Side-chain edits in a nanobody directed at a Tahibacter monooxygenase family protein

The target is an antibiotic biosynthesis monooxygenase family protein from Tahibacter, or possibly one domain of it: MSADGEIHITIWEFQVPEEHREAFEKHYGPNGTWAALFRRGEGHLGTSLLRNTDAPGRYFTIDRWQSESHYAAFRQAYATQYQAIDQICEELTAGEHHIGTFIDIQ

The starting binder is a nanobody (VHH) of 118 residues: EVQLQESGGGLVQAGGSLRLSCAASGSTFSDLDFGWYRQAPGKQREVVAVIFSNGFQIYVDSVKGRFTISRDNAKNTVYLQMNSLKPEDTAVYYCNVMDPDEGNSDEWGKGTLVTVSS

In silico complex, binder last:
């Protein structure tokens, strides 16, 4: 819908076994592997990693982009790097779920 | 377009070391990200390590602590130092460029064969 001018937010949910949580947080945290890749994309505004206080092992990532167009351009330009990190990280999680994409209502 | 040439493979006994090289030409090397991949017989090509233009490095868990990816911008060359080699590291090794402006190179070279004997 909105491709320009509105903050684009992607949210993912993860289920992470206890033995993988330390490594998961290193890769998915705001100073981790994913954030390092995302910062290469024009229009990336930040990454948050949230740990559920009531359900250990449930995490959300929240990624903010200046617009949907910026996010789309990033995914196209960095597809191989994205796939490589995804392949490296896939064994850390028991489940991954795309919650959705959102516009930050101003 | 970047052209890539892998070298340095060979036969080595388990526990040994090899250093692979990937010479790049035809583009601005220092702005590019690179990856080493490998393909064992009958298996899909898989990522081994990635080095970003800013020096950040990532490794698949099976090689972490044993392999080191590096780059020499003056020589337009990417390296993979492989230590403590195991028979399961036997594969053809490939490098590839990850160009943010042009996407991935479609061209894979012949690679360089690494055979680790037990």
């Amino acid at each position: 819908m909105s491709a320009d001018g509105e903050i684009h937010i992607t949210i993912w949910e993860f289920q992470v076994p206890e033995e993988h949580r330390e490594a998961f947080e290193k890769h998915y945290g705001p100073n981790g592997t994913w954030a390092a890749l995302f910062r290469r994309g024009e229009g990336h505004l930040g990454t948050s990693l949230l740990r559920n206080t009531d359900a250990p092992g449930r995490y959300f990532t929240i990624d903010r982009w200046q617009s949907e167009s910026h996010y789309a351009a990033f995914r196209q330009a960095y597809a191989t790097q994205y796939q490589a990190i995804d392949q490296i990280c896939e064994e850390l999680t028991a489940g991954e779920h795309h919650i959705g994409t959102f516009i930050d209502i101003q | 377009e970047v052209q890539l040439q892998e070298s340095g493979g060979g036969l080595v006994q388990a526990g040994g070391s090899l250093r692979l090289s990937c010479a790049a030409s035809g583009s601005t090397f220092s702005d590019l990200d690179f990856g080493w991949y490998r393909q064992a017989p009958g298996k899909q090509r898989e990522v081994v390590a990635v080095i970003f233009s800013n020096g950040f490095q990532i490794y698949v868990d099976s090689v972490k602590g044993r392999f080191t990816i590096s780059r020499d911008n003056a020589k337009n060359t990417v390296y993979l130092q492989m230590n403590s080699l195991k028979p399961e590291d036997t594969a053809v090794y490939y490098c590839n460029v990850m160009d943010p402006d042009e996407g991935n190179s479609d061209e894979w070279g012949k690679g360089t064969l690494v055979t680790v004997s037990s």

The site spans two largely helical stretches of the target, around residues 33–40 and 76–91. In the first, target R40 forms a salt bridge with binder D33 in CDR1 and a hydrogen bond with binder S53, while target T33, A36 and L37 lie against the binder's CDR2. In the second, target Y78, T80 and Q81 meet CDR3, and target A84, I85, Q87 and I88 meet CDR2 and the framework. Numbering is sequential along each chain and follows no antibody scheme.

None of these binders has been made or assayed, and all structures and binding effects are computed. Each variant is built from and compared with the reference, the best design up to that point, which is initially the starting binder.

The first edit, N104T, changes a CDR3 asparagine that rests against target T80 and hydrogen bonds to it. Following N104T, the complex shows about the same predicted binding, and the reference stays. The threonine makes no persistent contact with the target, which suggests that the original hydrogen bond contributes little.

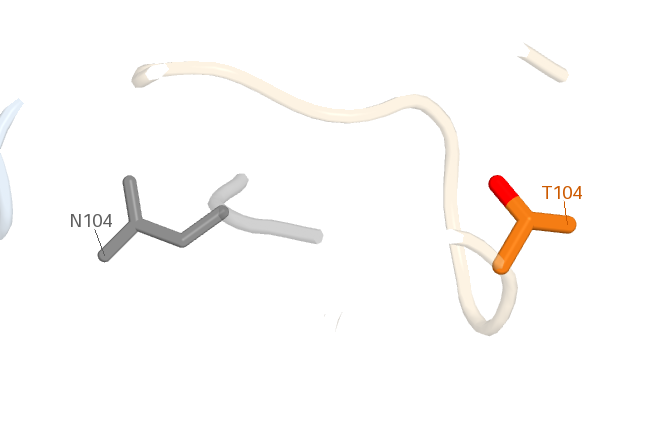
Superposed view of N104T, in the close-up colours of gray for the old side chain, orange for the new and blue for target residues, none of which is near enough to draw here. Throughout, dashed lines are the polar contacts of just the one model drawn; only those that persist from model to model count as bonds in the text.

F52R replaces a CDR2 phenylalanine that lies against target L37. Compared with the reference, the variant is predicted to bind much more weakly and is not kept. It cannot be placed on the target reliably. A likely cause is that arginine brings a positive charge to a hydrophobic patch, close to the positive target R40.

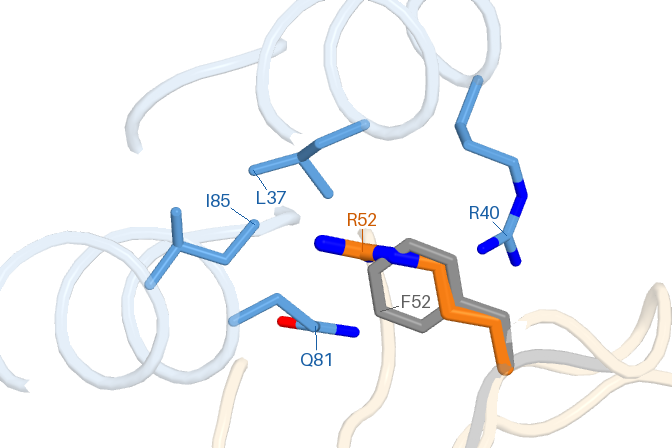
Superposed view of F52R with target L37, R40, Q81 and I85.

F52W puts a larger ring system at the same position, again in place of the phenylalanine on target L37. The predicted effect on binding is favorable, and the variant becomes the reference. The tryptophan keeps the contact with target L37 and also reaches target A36, R40, Q81 and I85. Its broad indole probably fills space between the two helical stretches that phenylalanine leaves open.

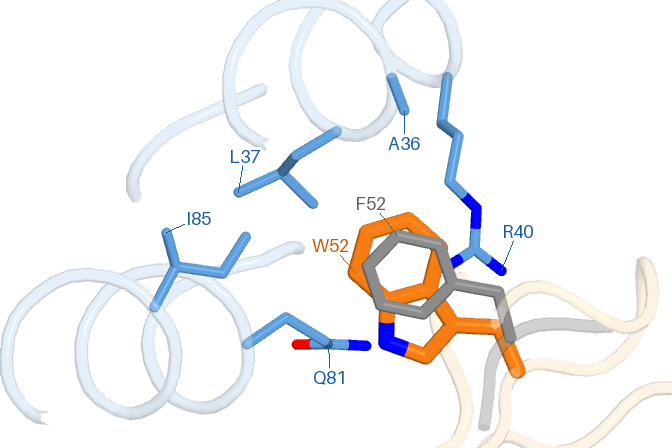
Close-up of F52W with target A36, L37, R40, Q81 and I85.

D33Y changes the CDR1 aspartate that pairs with target R40 and hydrogen bonds to target Q81. What this does to predicted binding is reduce it sharply, so the reference stays. No dependable bound structure emerges. Tyrosine cannot form the salt bridge, and its ring may crowd a position suited to a short acid.

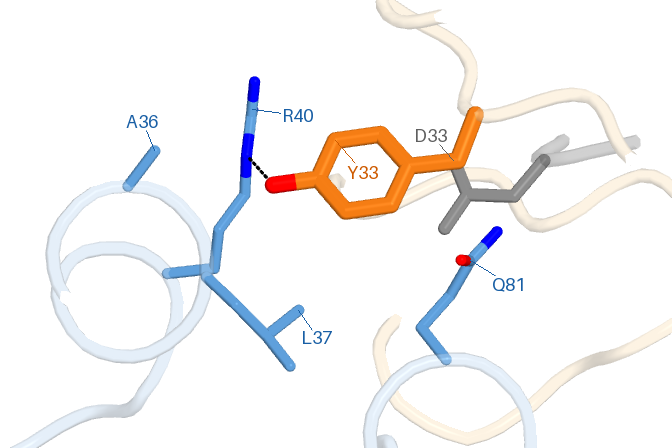
Close-up of D33Y with target A36, L37, R40 and Q81.

V50Y enlarges a CDR2 valine that only grazes target A84. For predicted binding, the edit is very harmful, and it is dropped. The variant has no well-defined placement on the target. The valine's light contact evidently need not mean spare room, and an aromatic ring probably does not fit so close to the helix.

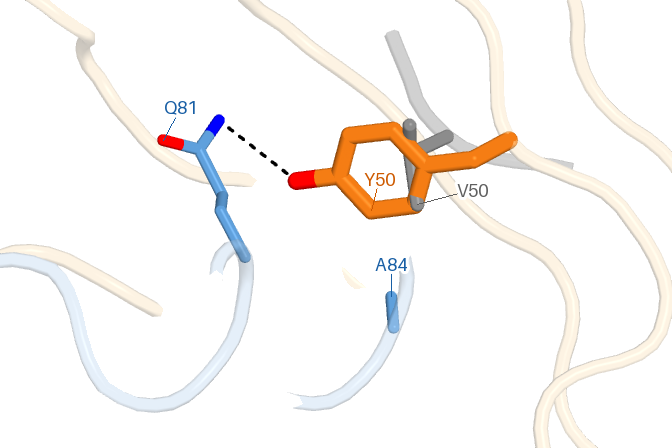
Close-up of V50Y with target Q81 and A84.

N54W alters a CDR2 asparagine that has no lasting contact with the target. Following the edit, the complex shows strongly impaired binding in the prediction, and the reference is retained. The tryptophan does lie against target R40, so the contacts alone do not explain the loss. It may disturb that arginine or the shape of the binder's loop.

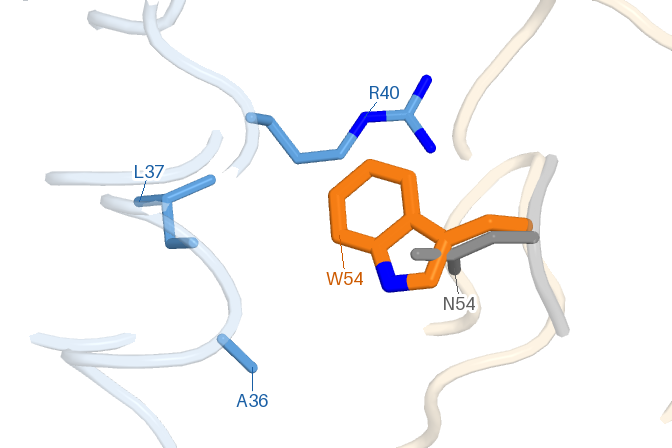
Close-up of N54W with target A36, L37 and R40.

N104E returns to the CDR3 asparagine, which in the current reference only brushes target Q76 and A79. Against that reference, the variant is predicted to bind better, and it takes over the role. The glutamate has no persistent partner on the target, and binder P100 loses its contact with target Y78. These changes do not account for the gain.

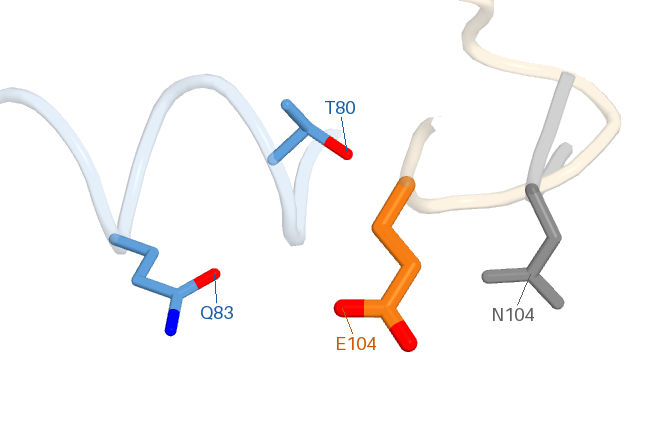
Superposed view of N104E with target T80 and Q83.

E104D shortens that unpartnered glutamate by one methylene group and keeps its charge. The predicted effect is about neutral, and E104 stays. The aspartate likewise stays clear of the target, so the length of the acid seems to matter little here.

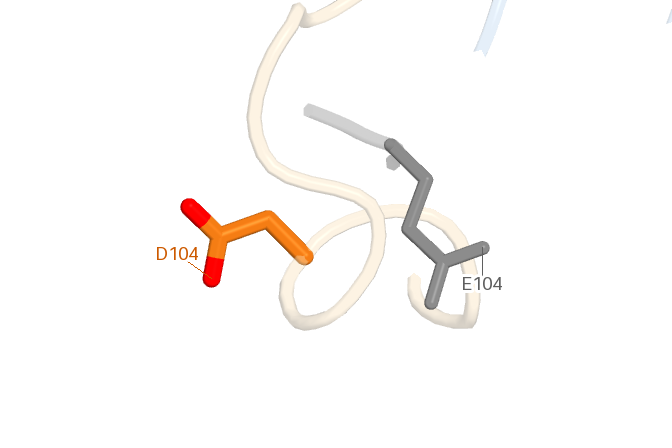
Superposed view of E104D, with no target residue near enough to draw.

I58F/Y59W/G103S/E104W combines edits in CDR2 and CDR3. Binder I58 sits against target T33, I85 and I88, binder Y59 grazes target I88, and binder G103 and E104 hold no regular contact. Together the edits greatly reduce predicted binding, and none is kept. The complex cannot be modelled with confidence. Crowding by phenylalanine at the well-packed position 58 is plausible, but the loss cannot be assigned to any one edit.

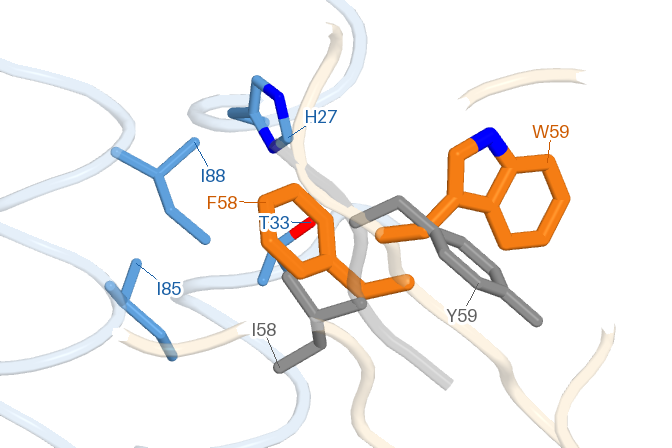
Close-up of I58F and Y59W with target H27, T33, I85 and I88.

W52Y exchanges one aromatic residue for another at a position where the tryptophan currently covers target A36, L37 and R40. For predicted binding, the exchange is severely harmful, and W52 remains. No reliable binding arrangement is found. Since phenylalanine is accommodated here, the smaller ring alone is an unlikely cause; the tyrosine hydroxyl may be forced into a snug, largely nonpolar space.

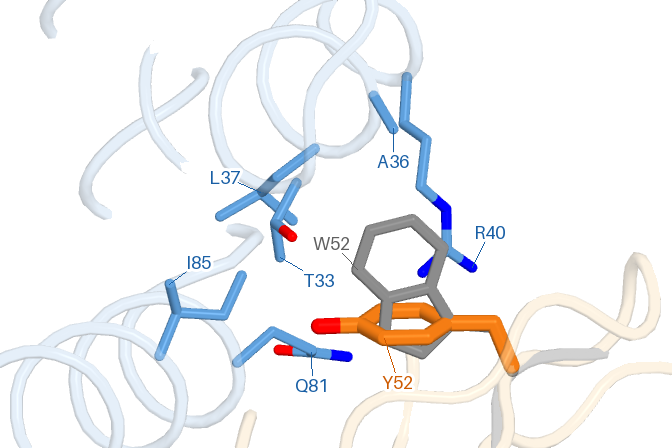
Superposed view of W52Y with target T33, A36, L37, R40, Q81 and I85.

Y59R changes, on its own, the binder tyrosine that grazes target I88. Following Y59R, the complex shows much weaker predicted binding, and the reference stays. The arginine touches target I88 just as lightly. Binder P100 regains target Y78, while binder I58 loses target I85. One possible reading is that the tyrosine helps hold its neighbor against the target's hydrophobic surface.

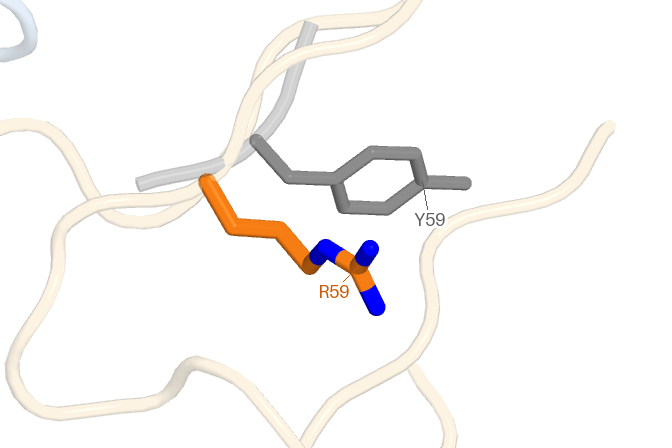
Close-up of Y59R, with no target residue near enough to draw.

D33W replaces the binder aspartate that bonds to target R40 and Q81, this time with tryptophan. Relative to the reference, predicted binding is far poorer, and the edit is discarded. As with tyrosine, the variant has no dependable placement. Both substitutions remove the charge and add bulk, so either change, or both, could be responsible.

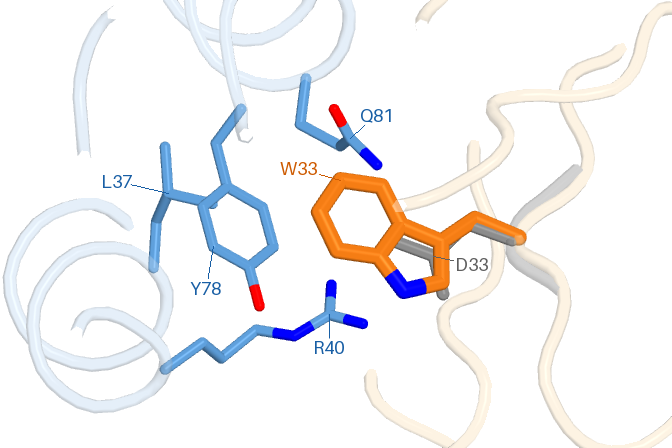
Superposed view of D33W with target L37, R40, Y78 and Q81.

M98S shortens a CDR3 methionine that lies across target T80 and Q81. The predicted effect is favorable, and the variant becomes the reference. The serine still touches target T80, and contacts appear elsewhere: binder W52 meets target Q81, binder P100 returns to target Y78, and binder D106 hydrogen bonds to target T80. The smaller side chain probably lets the surrounding residues settle closer to the helix.

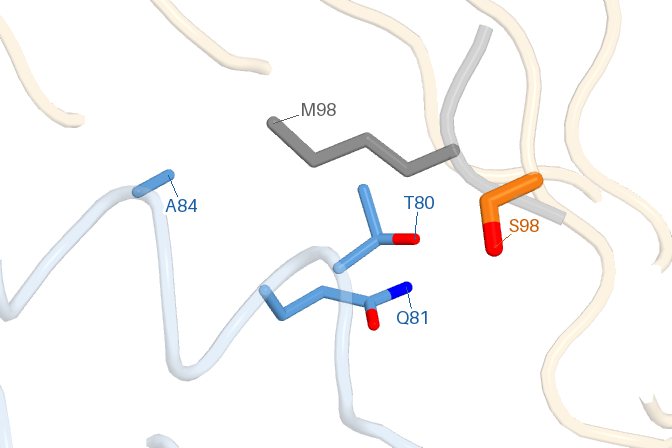
Close-up of M98S with target T80, Q81 and A84.

F56Y/E104G/S105T/D106T pairs a CDR2 edit with a run of CDR3 edits. Binder F56 rests on target T33 and A36, binder E104 and S105 have no regular partners, and binder D106 touches and hydrogen bonds to target T80. What the set does to predicted binding is improve it, and all four edits pass into the new reference. Binder Y56 keeps the phenylalanine's contacts, G104 brushes target Q76 and A77, T105 stays clear, and T106 only grazes target T80. The contacts offer no clear explanation, and no single edit can be credited.

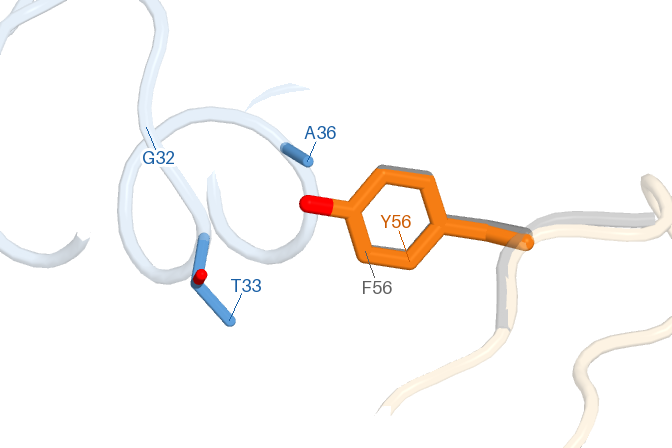
Close-up of F56Y with target G32, T33 and A36.

Y59L/S98L/P100R/G103A again spans CDR2 and CDR3. Binder Y59 grazes target I88, binder S98 touches target T80 and now hydrogen bonds to target Q81, binder P100 rests on target Y78, and binder G103 brushes target Q76 and A77. For predicted binding, the combination is very harmful, and it is dropped. The bound structure is left uncertain. Renewed bulk at position 98 and the loss of Y59 would both fit the earlier variants, although neither is isolated here.

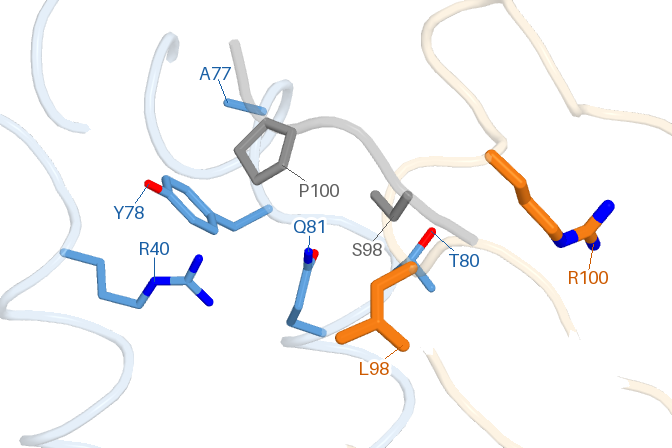
Superposed view of S98L and P100R with target R40, A77, Y78, T80 and Q81.

V50T/I58V/G103E/G104D changes binder V50, which grazes target A84, binder I58, which lies on target T33, I85 and I88, and two glycines that brush target Q76 and A77. Following these edits, the complex shows essentially unchanged predicted binding, and the reference stays. Binder D104 nestles against target A77, A79 and T80, hydrogen bonding to the last, and binder T106 also bonds to target T80. Binder E103 only skims target Q76, and V58 no longer reaches target I85. Binder T50 and W52 gain hydrogen bonds to target Q81, while binder D33 and S98 lose theirs. The gains and losses may simply cancel.

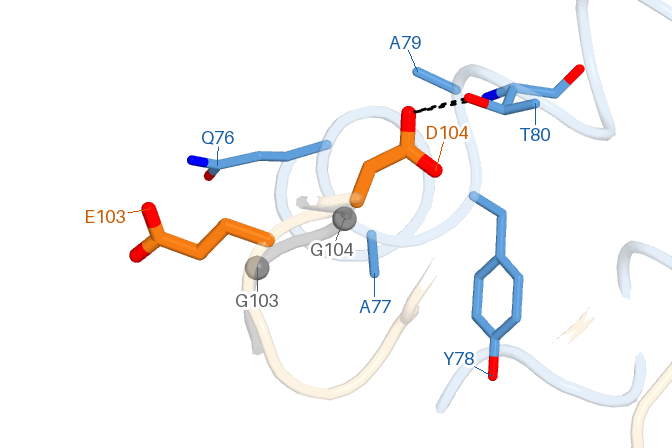
Close-up of G104D and G103E with target Q76, A77, Y78, A79 and T80.

W52L puts an aliphatic side chain in place of the tryptophan, which now spans target A36, L37, R40, Q81 and I85. Compared with the reference, the variant is predicted to bind worse and is not kept. The leucine reaches only target L37 and R40. Binder I58 loses target I88 and binder S98 loses target T80 and Q81, although binder T106 gains a hydrogen bond to target T80. Leucine probably suits the nonpolar setting, which would explain a milder loss than with arginine or tyrosine, but is too small to bridge the site.

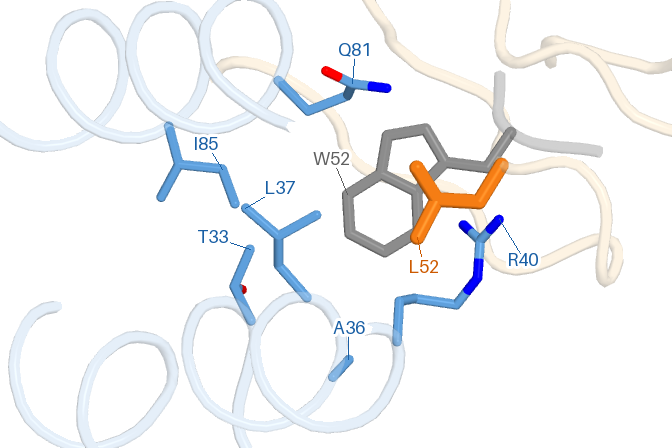
Close-up of W52L with target T33, A36, L37, R40, Q81 and I85.

The best design overall carries F52W/F56Y/M98S/N104G/S105T/D106T relative to the start. It is predicted to bind far better than the starting binder, and its interface is modelled with confidence.

Its sequence is: EVQLQESGGGLVQAGGSLRLSCAASGSTFSDLDFGWYRQAPGKQREVVAVIWSNGYQIYVDSVKGRFTISRDNAKNTVYLQMNSLKPEDTAVYYCNVSDPDEGGTTEWGKGTLVTVSS

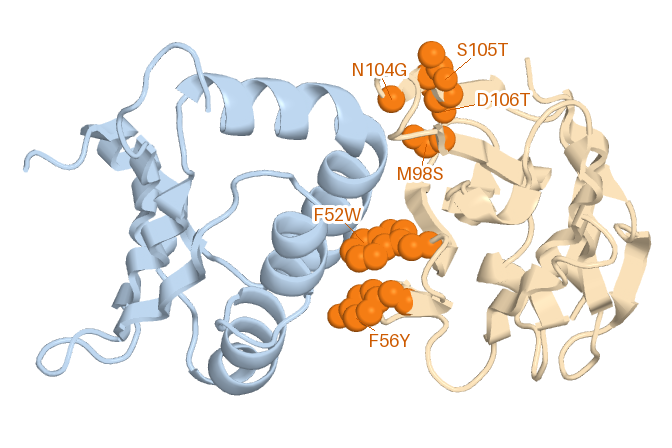
The whole final complex, with the target in pale blue, the binder in pale orange and the side chains that differ from the start as orange spheres.

For this target, the predictions favor an interface built around binder positions 52 and 33. Position 52 does best with tryptophan, which spans target A36, L37, R40, Q81 and I85; phenylalanine and leucine serve less well, and arginine and tyrosine are best avoided. Position 33 favors aspartate, paired with target R40 and Q81, over large aromatic residues. At binder position 98, a small serine beside target T80 and Q81 is preferred to methionine.

Around these, the favored design keeps an aromatic ring at binder position 56 on target T33 and A36, binder I58 on target T33, I85 and I88, and binder P100 on target Y78, although none of these positions is edited alone. Binder V47 meets target Q87 and I88, and binder D61 lies near the like-charged target E91; neither is varied. Binder position 104 accepts several small or polar residues and appears to need no firm contact. The predictions argue against bulky rings at binder positions 50 and 54 and against arginine in place of Y59, even though the original residues there touch the target little or not at all.